# Mutating a nanobody against a DUF3606 domain-containing protein

The surface this nanobody covers is a patch of helices and loops in the C-terminal half of its target, a DUF3606 domain-containing protein from Rhodopirellula sp. SM50. The structures and outcomes described here are computed at a modelled interface, and none has been measured.

Target sequence: MGQSRPQDGSHNGDSRPRLATEKQVAAIRAIARRKSVDLDHLLQDRYGAADVSALTIRQASSLIGELKESRDAA

Starting nanobody (VHH): QVQLVESGGGLVQPGGSLRLSCAASGSTFGLYTMGWYRQAPGEQRESVASMSSRGITDYADSVKGRFTISRDNAKNTVALQMNSLKPEDTAVYYCHAENRFLRRGKDYWGQGTQVTVSS

Here is the predicted structure of the unmutated complex.
């Protein structure tokens, strides 16, 4: 069984969206901790996700904005 | 400071319609479950309609098919369209907001708007 050749770039036709960057994941966790957000509950309820790292880049970007702008209990 | 302010209440005949609106300020409410409760004289406050942060609605059985909740997150408003009103819908209606994702979150309530359905 031969090895596949390495390829530059994404496979054309891959429809899977890119996952959240390490910076986005860290930001979400930091904001959620600072604001006492139950992040596991939010991820499960809104995204069906077990962890922040399972979010897409678009989802993570949107969530960062929502977390920053929501007034949470002190 | 978070505030919810209702409007649109009034006196209407049976079979009529009213549209309640709730203006929210002091925070964005994109993560909040928004809803409407009502309380008739001598009764406990009851949930009428709610909409989760991702748009899932829930209605009391007594209003299904007659009432419609909607929200506009850009304007920070939530509305209740009430059609085919009945005398038993007479109550003070309260806007409600809750962030169900906070470990120590608090509910926010408006001051209420009176709806009276009478001949």
């Amino acid at each position: 069984m031969g090895q596949s050749r390495p390829q530059d770039g994404s496979h054309n036709g891959d429809s899977r969206p890119r996952l959240a960057t390490e910076k986005q994941v860290a930001a979400i966790r930091a904001i959620a901790r600072r604001k006492s957000v139950d992040l596991d509950h939010l991820l499960q309820d809104r995204y069906g996700a077990a962890d922040v790292s399972a979010l897409t880049i678009r989802q993570a970007s949107s969530l960062i904005g929502e977390l920053k702008e929501s007034r949470d209990a002190a | 400071q978070v505030q919810l302010v209702e409007s649109g209440g009034g006196l209407v005949q049976p079979g009529g319609s009213l549209r309640l609106s709730c203006a929210a300020s002091g925070s964005t409410f994109g993560l909040y479950t928004m809803g409407w409760y009502r309380q008739a004289p001598g009764e406990q406050r009851e949930s009428v309609a709610s909409m989760s942060s991702r748009g899932i609605t829930d209605y009391a059985d007594s209003v299904k098919g007659r009432f419609t909740i909607s929200r506009d997150n850009a304007k920070n408003t939530v509305a209740l369209q009430m059609n085919s009103l009945k005398p038993e819908d007479t109550a003070v209606y309260y806007c409600h907001a809750e962030n169900r994702f906070l470990r120590r979150g608090k509910d926010y309530w408006g001051q209420g708007t009176q709806v009276t359905v009478s001949s």

Residues are numbered sequentially along each chain, without an antibody numbering scheme. All mutations are in the binder's complementarity-determining regions (CDRs). Each trial is made on the best design so far and compared with it. At first that is the starting nanobody, which cannot be placed reliably on the target, so its contacts are unknown.

1. Are L31H in CDR1 and F101S in CDR3, made together, predicted to be deleterious to binding? Yes, and the pair is dropped. Both replace a hydrophobic side chain with a more polar one, which may remove useful packing surface. The placement remains uncertain, however, and neither mutation can be blamed individually.

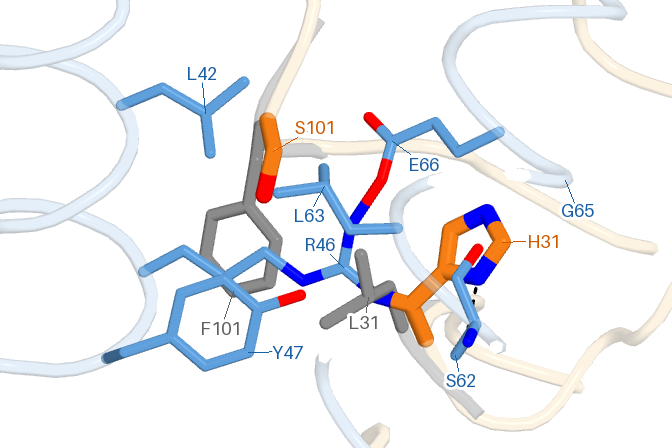
L31H and F101S near target L42, R46 and E66, with the old binder laid onto the new pose, old side chains gray, new ones orange and target residues blue. Here and below, any dashes link polar atoms that lie close in one sampled model; the text counts only contacts that most of the models share.

2. Would R103K in CDR3 hurt the binder's predicted grip on the target? No, binding should hold about steady. Lysine preserves arginine's positive charge and much of its reach, which may be why little changes. There is still no dependable model of the complex, and the starting design stays.

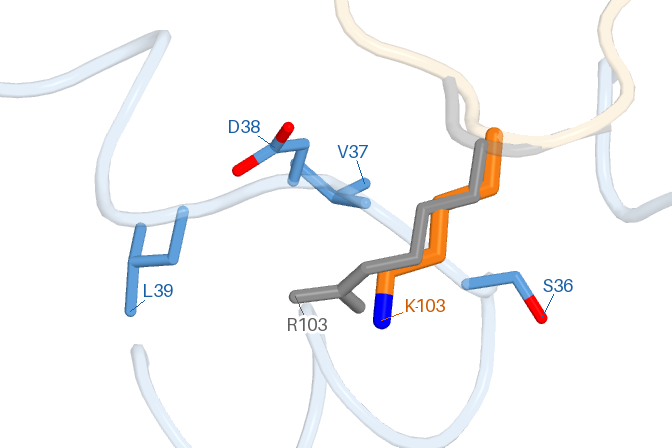
R103K beside target S36, V37, D38 and L39.

3. Suppose S27H in CDR1 and R100Y in CDR3 were present. Would the nanobody be expected to become a poorer binder? Yes, a poorer one, so neither is kept. One mutation swaps a small hydroxyl side chain for a ring, and the other trades a positive charge for an aromatic group. With the pose unresolved, there are no contacts to explain the loss.

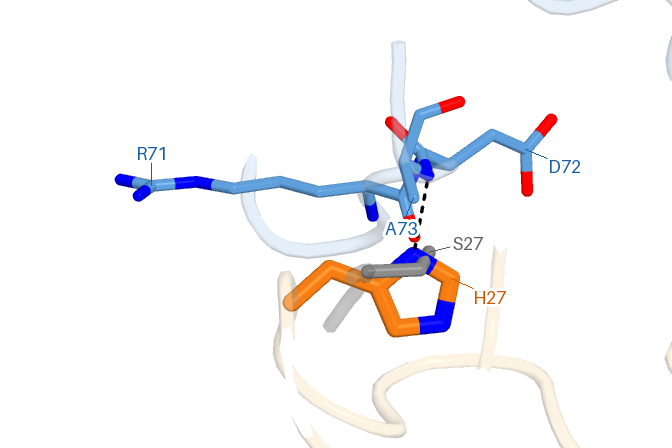
S27H near target R71, D72 and A73, with the old binder laid onto the new pose.

4. Is Y32F in CDR1 predicted to be deleterious? No, it is about neutral, and Y32 stays. Phenylalanine keeps the ring and lacks only the hydroxyl. Since neither version docks convincingly, this says little about what that hydroxyl could do in a well-defined interface.

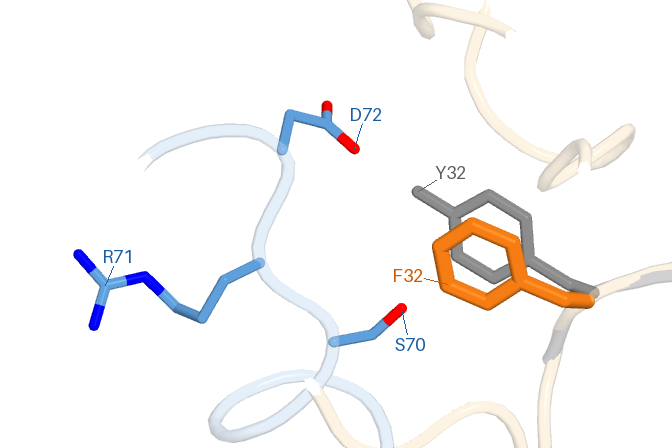
Y32F beside target S70, R71 and D72.

5. Would L31I in CDR1 together with F101L in CDR3 hurt the modelled grip? Yes, it would weaken, and the pair is discarded. Both positions stay hydrophobic, so shape may matter at one or both: isoleucine branches closer to the backbone than leucine, and leucine lacks phenylalanine's flat ring. The pose is too uncertain to confirm this.

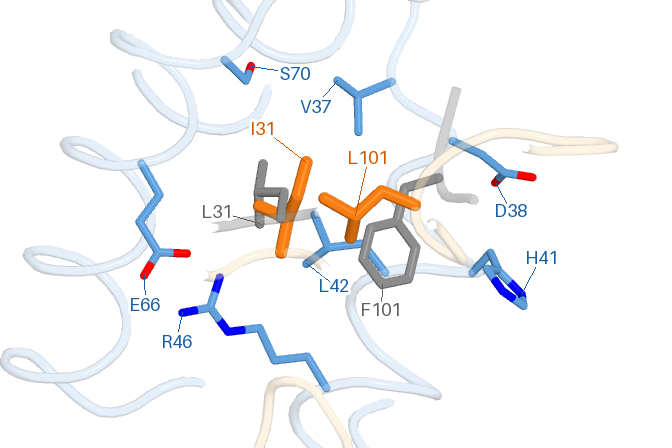
L31I and F101L among target V37, H41, L42, R46 and E66.

6. Suppose the binder carried Y32L in CDR1 and R104P in CDR3. Would its predicted binding be poorer? Yes, and both are set aside. The first removes an aromatic ring, while the second removes a charge and restricts the backbone. Either could be responsible, and no reliable pose emerges to distinguish them.

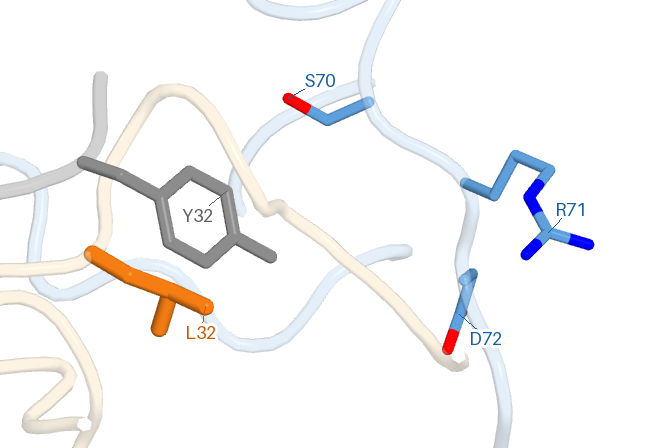
Y32L beside target S70, R71 and D72.

7. Is G30Y in CDR1 deleterious to computed binding? Yes, so the starting design remains the best so far. Replacing glycine with tyrosine adds a large ring where there was no side chain. It may be too bulky for this spot, although the unsettled pose leaves that a guess.

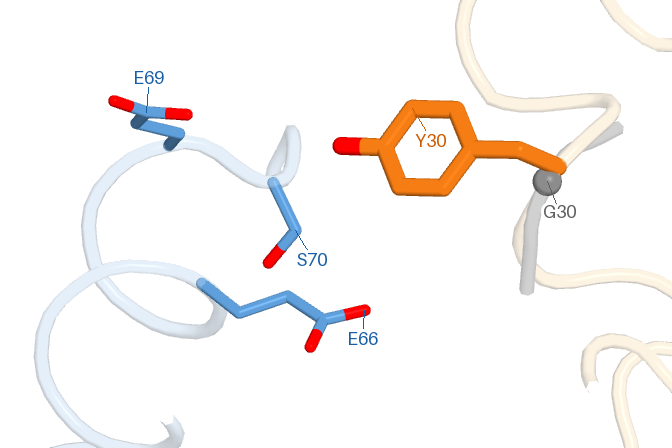
G30Y near target E66, E69 and S70, with the old binder laid onto the new pose.

8. Would G30S, at the same CDR1 position, hurt the predicted grip? No, it would improve it, and this becomes the best design so far. The binder now takes a credible pose, with S30 resting against target E66 and hydrogen-bonding to it. A serine hydroxyl suits a glutamate carboxylate, and its small size probably lets it fit where tyrosine may not.

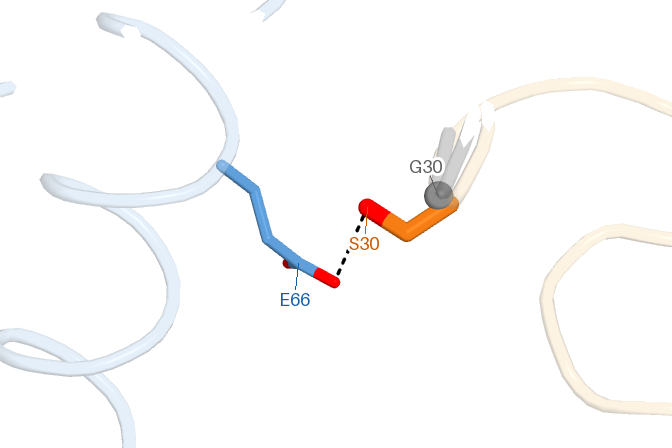
G30S beside target E66.

9. Binder S30 hydrogen-bonds to target E66, while N99 in CDR3 only grazes target S70 and D72. Suppose S30G and N99L were present. Would predicted binding be poorer? Yes, far poorer, and the pair is rejected. The pose becomes unreliable again. Returning to glycine undoes the previous gain, which probably explains at least part of the drop. Leucine may also be ill suited to the polar neighbors of position 99, but its share is unknown.

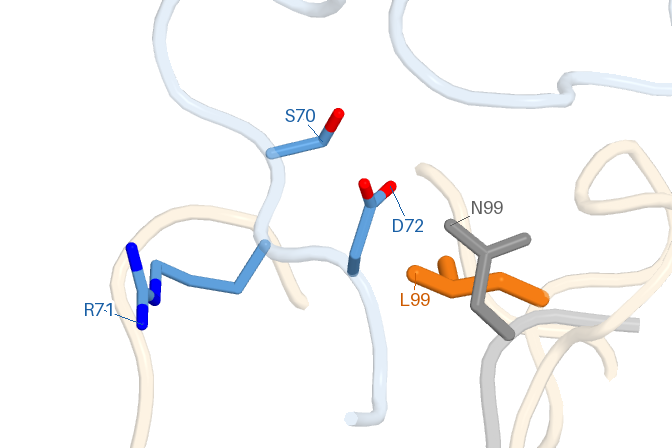
N99L beside target S70, R71 and D72.

10. Binder L102 in CDR3 lies against target V37 and D72. Is L102R predicted to be deleterious? Yes, and L102 stays. Arginine might seem a natural partner for D72, but the complex loses its defined pose. A plausible reading is that the position needs a compact hydrophobic group against V37 more than it needs a complementary charge.

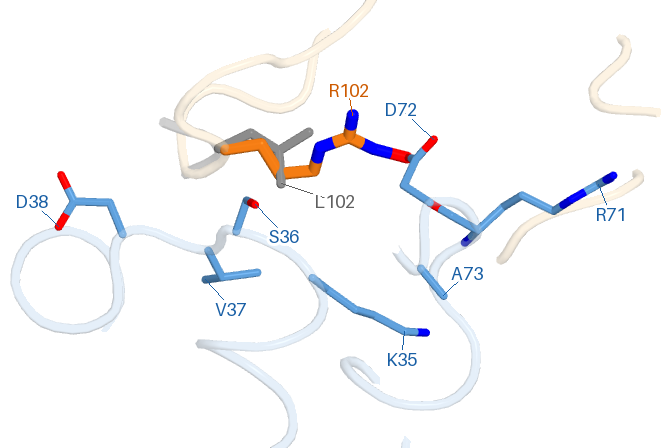
L102R near target K35, V37, D38 and D72.

11. Binder R54 in CDR2 hydrogen-bonds to the backbone of target D45. Would R54Y hurt the modelled grip? Yes, it would weaken it, so R54 is retained. The binder can no longer be placed with confidence. Arginine's long, flexible side chain is well suited to reaching a backbone carbonyl beside an acidic group, and a rigid, uncharged tyrosine probably cannot do the same.

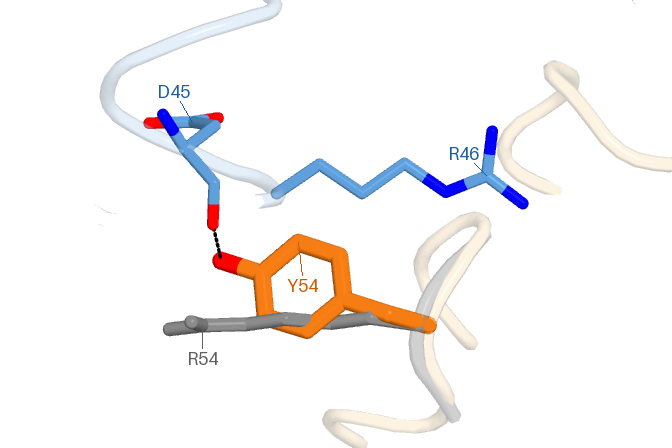
R54Y beside target D45 and R46.

12. Binder L31 in CDR1 sits against target E66 and L67. Suppose L31I were the only mutation. Would the nanobody be expected to bind more poorly? Yes, much more poorly, and it is discarded. No trustworthy pose remains. The two residues are equal in size and similarly hydrophobic, so shape is the likely cause: isoleucine's branch near the backbone may fit badly against the target helix or disturb CDR1.

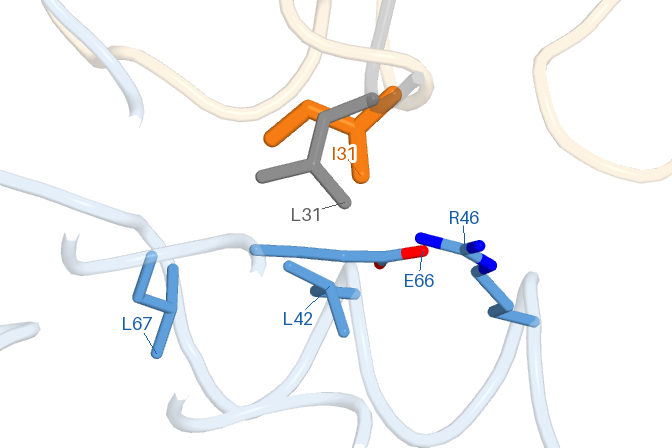
L31I among target L42, R46, E66 and L67.

13. The ring of binder F101 in CDR3 nestles among target H41, L42, D45 and R46, and its backbone hydrogen-bonds to that of target D38. Is F101Y deleterious to predicted binding? No, it is advantageous, and it joins G30S in the best design so far. Y101 preserves those contacts and adds a hydrogen bond to D45. Binder R54 also comes to lie against D45 and forms a salt bridge with it. The gain probably comes from giving this aspartate polar partners without sacrificing the ring's packing.

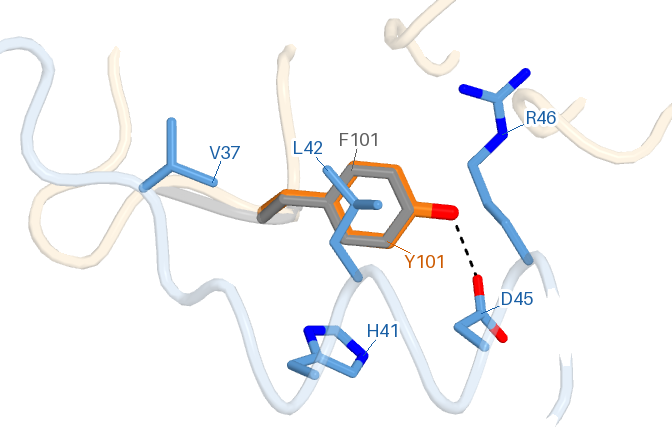
F101Y among target V37, H41, L42, D45 and R46.

14. In CDR3, binder R103 leans on target D38 and makes a backbone-to-backbone hydrogen bond with target S36, while G105 has no persistent target contact. Would R103K with G105P hurt the predicted grip? No, it would improve it, and both are carried forward. K103 keeps the backbone bond and lies along S36, V37 and D38. P105 has no persistent contact either, and R54 loses its salt bridge to D45. Broader packing by lysine or a loop stiffened by proline could explain the gain. R103K alone was neutral in trial 2, but that design lacked a settled pose, so the credit cannot be divided.

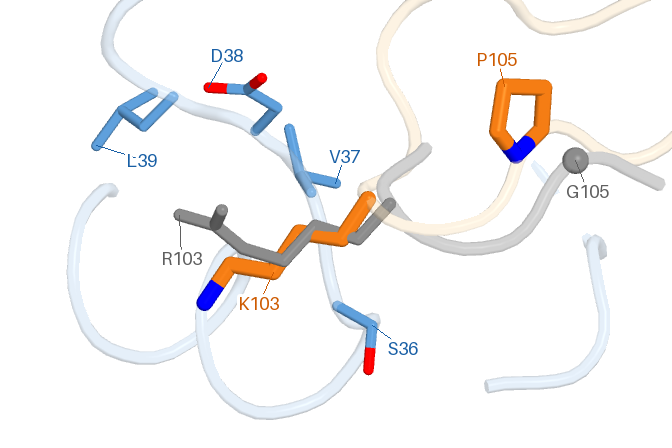
R103K and G105P, shown with target S36, V37, D38 and L39.

15. Binder S30 still hydrogen-bonds to target E66, and L102 still contacts target V37 and D72. Suppose S30E and L102Y were present. Would computed binding be poorer? Yes, by a large margin, and the pair is dropped. The pose again becomes uncertain. Glutamate would replace a hydrogen-bond donor with a charge that repels E66, and tyrosine may be too large for leucine's place. Either or both could cause the loss.

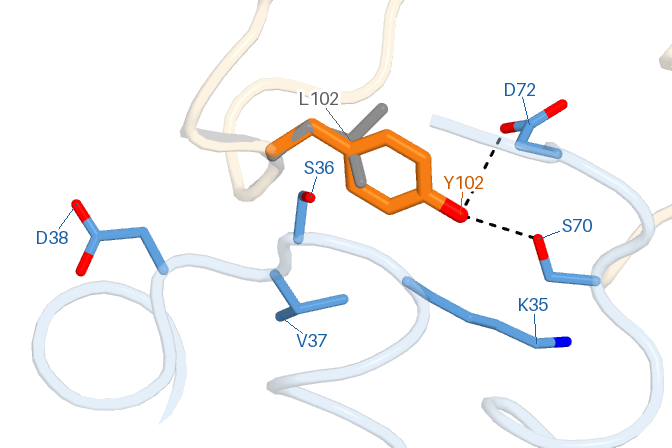
L102Y near target S36, V37, D38, S70 and D72.

16. In the best design so far, binder L31 touches target R46 and E66, and R100 in CDR3 just brushes target H41. Is L31I with R100S predicted to be deleterious? Yes, and neither is kept. I31 retains E66 but loses R46, S100 brushes H41 as arginine did, and binder T28 gains contact with E66. Given trial 12, isoleucine's shape is the likelier culprit, though a cost from R100S cannot be excluded.

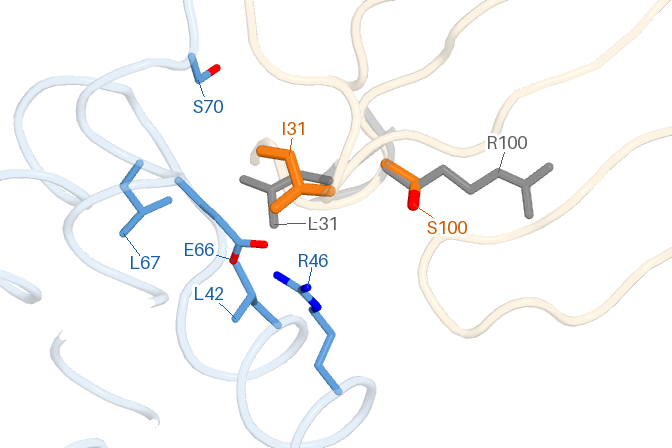
L31I and R100S, shown with target L42, R46, E66, L67 and S70.

17. With binder L31 resting against target R46 and E66, would L31E hurt the modelled grip? Yes, it would weaken it greatly, and L31 stays. E31 hydrogen-bonds to target S70, but its negative charge ends up close to target E66 and D72. Repulsion from these acids, along with the loss of leucine's packing, probably outweighs the new bond.

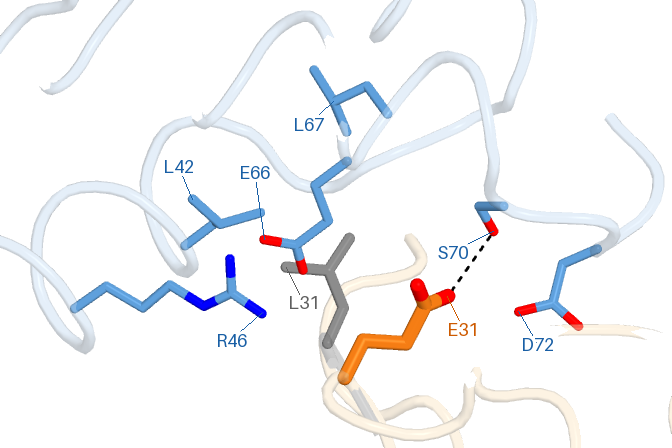
L31E among target R46, E66, L67, S70 and D72.

The best design overall comes from trial 14 and carries G30S, F101Y, R103K and G105P. It is predicted to bind far better than the starting nanobody, although its modelled interface is only moderately confident.

Final sequence: QVQLVESGGGLVQPGGSLRLSCAASGSTFSLYTMGWYRQAPGEQRESVASMSSRGITDYADSVKGRFTISRDNAKNTVALQMNSLKPEDTAVYYCHAENRYLKRPKDYWGQGTQVTVSS

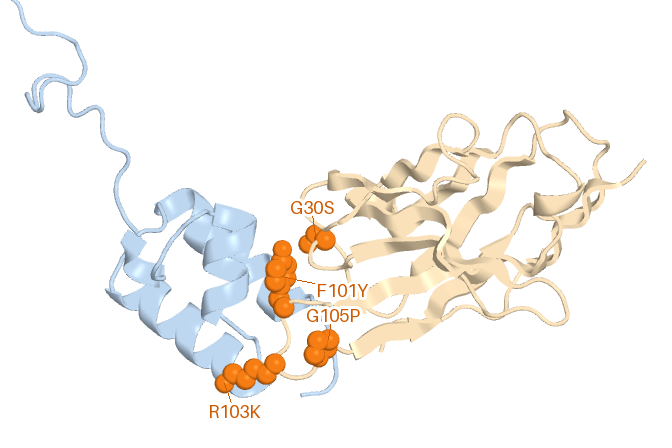
The whole final complex, with the target pale blue, the binder pale orange and the side chains that differ from the start as orange spheres.

What does this target want from a binder? The predictions favor neutral hydrogen-bond donors for its acidic side chains, supported by closely fitted hydrophobic packing. The clearest cases are a small serine at binder position 30, facing target E66, and a tyrosine at 101, whose ring sits among target H41, L42, D45 and R46 while it hydrogen-bonds to D45. They also favor leucine at 31 against target R46 and E66, leucine at 102 against target V37 and D72, and arginine at 54 reaching the backbone of D45.

Along the target's S36 to D38 loop, binder residues 101 and 103 make backbone hydrogen bonds, and lysine at 103 is favored in combination with proline at 105. Toward the target's C-terminus, binder Y32, N99 and Y108 hydrogen-bond to D72, S27 bonds to the backbone of E69 and R71, and T28 rests on E69. These last contacts appear in the final model, but the trials do not establish their individual worth.

The predictions argue against glutamate or isoleucine at binder position 31, tyrosine at 30 or 54, and arginine at 102. With less certainty, because they were tried only in pairs, they also disfavor glutamate at 30, tyrosine at 102 and loss of the ring at 101. Above all, they favor keeping negative charge away from target E66 and D72 and preserving the shape of the side chains that already fit.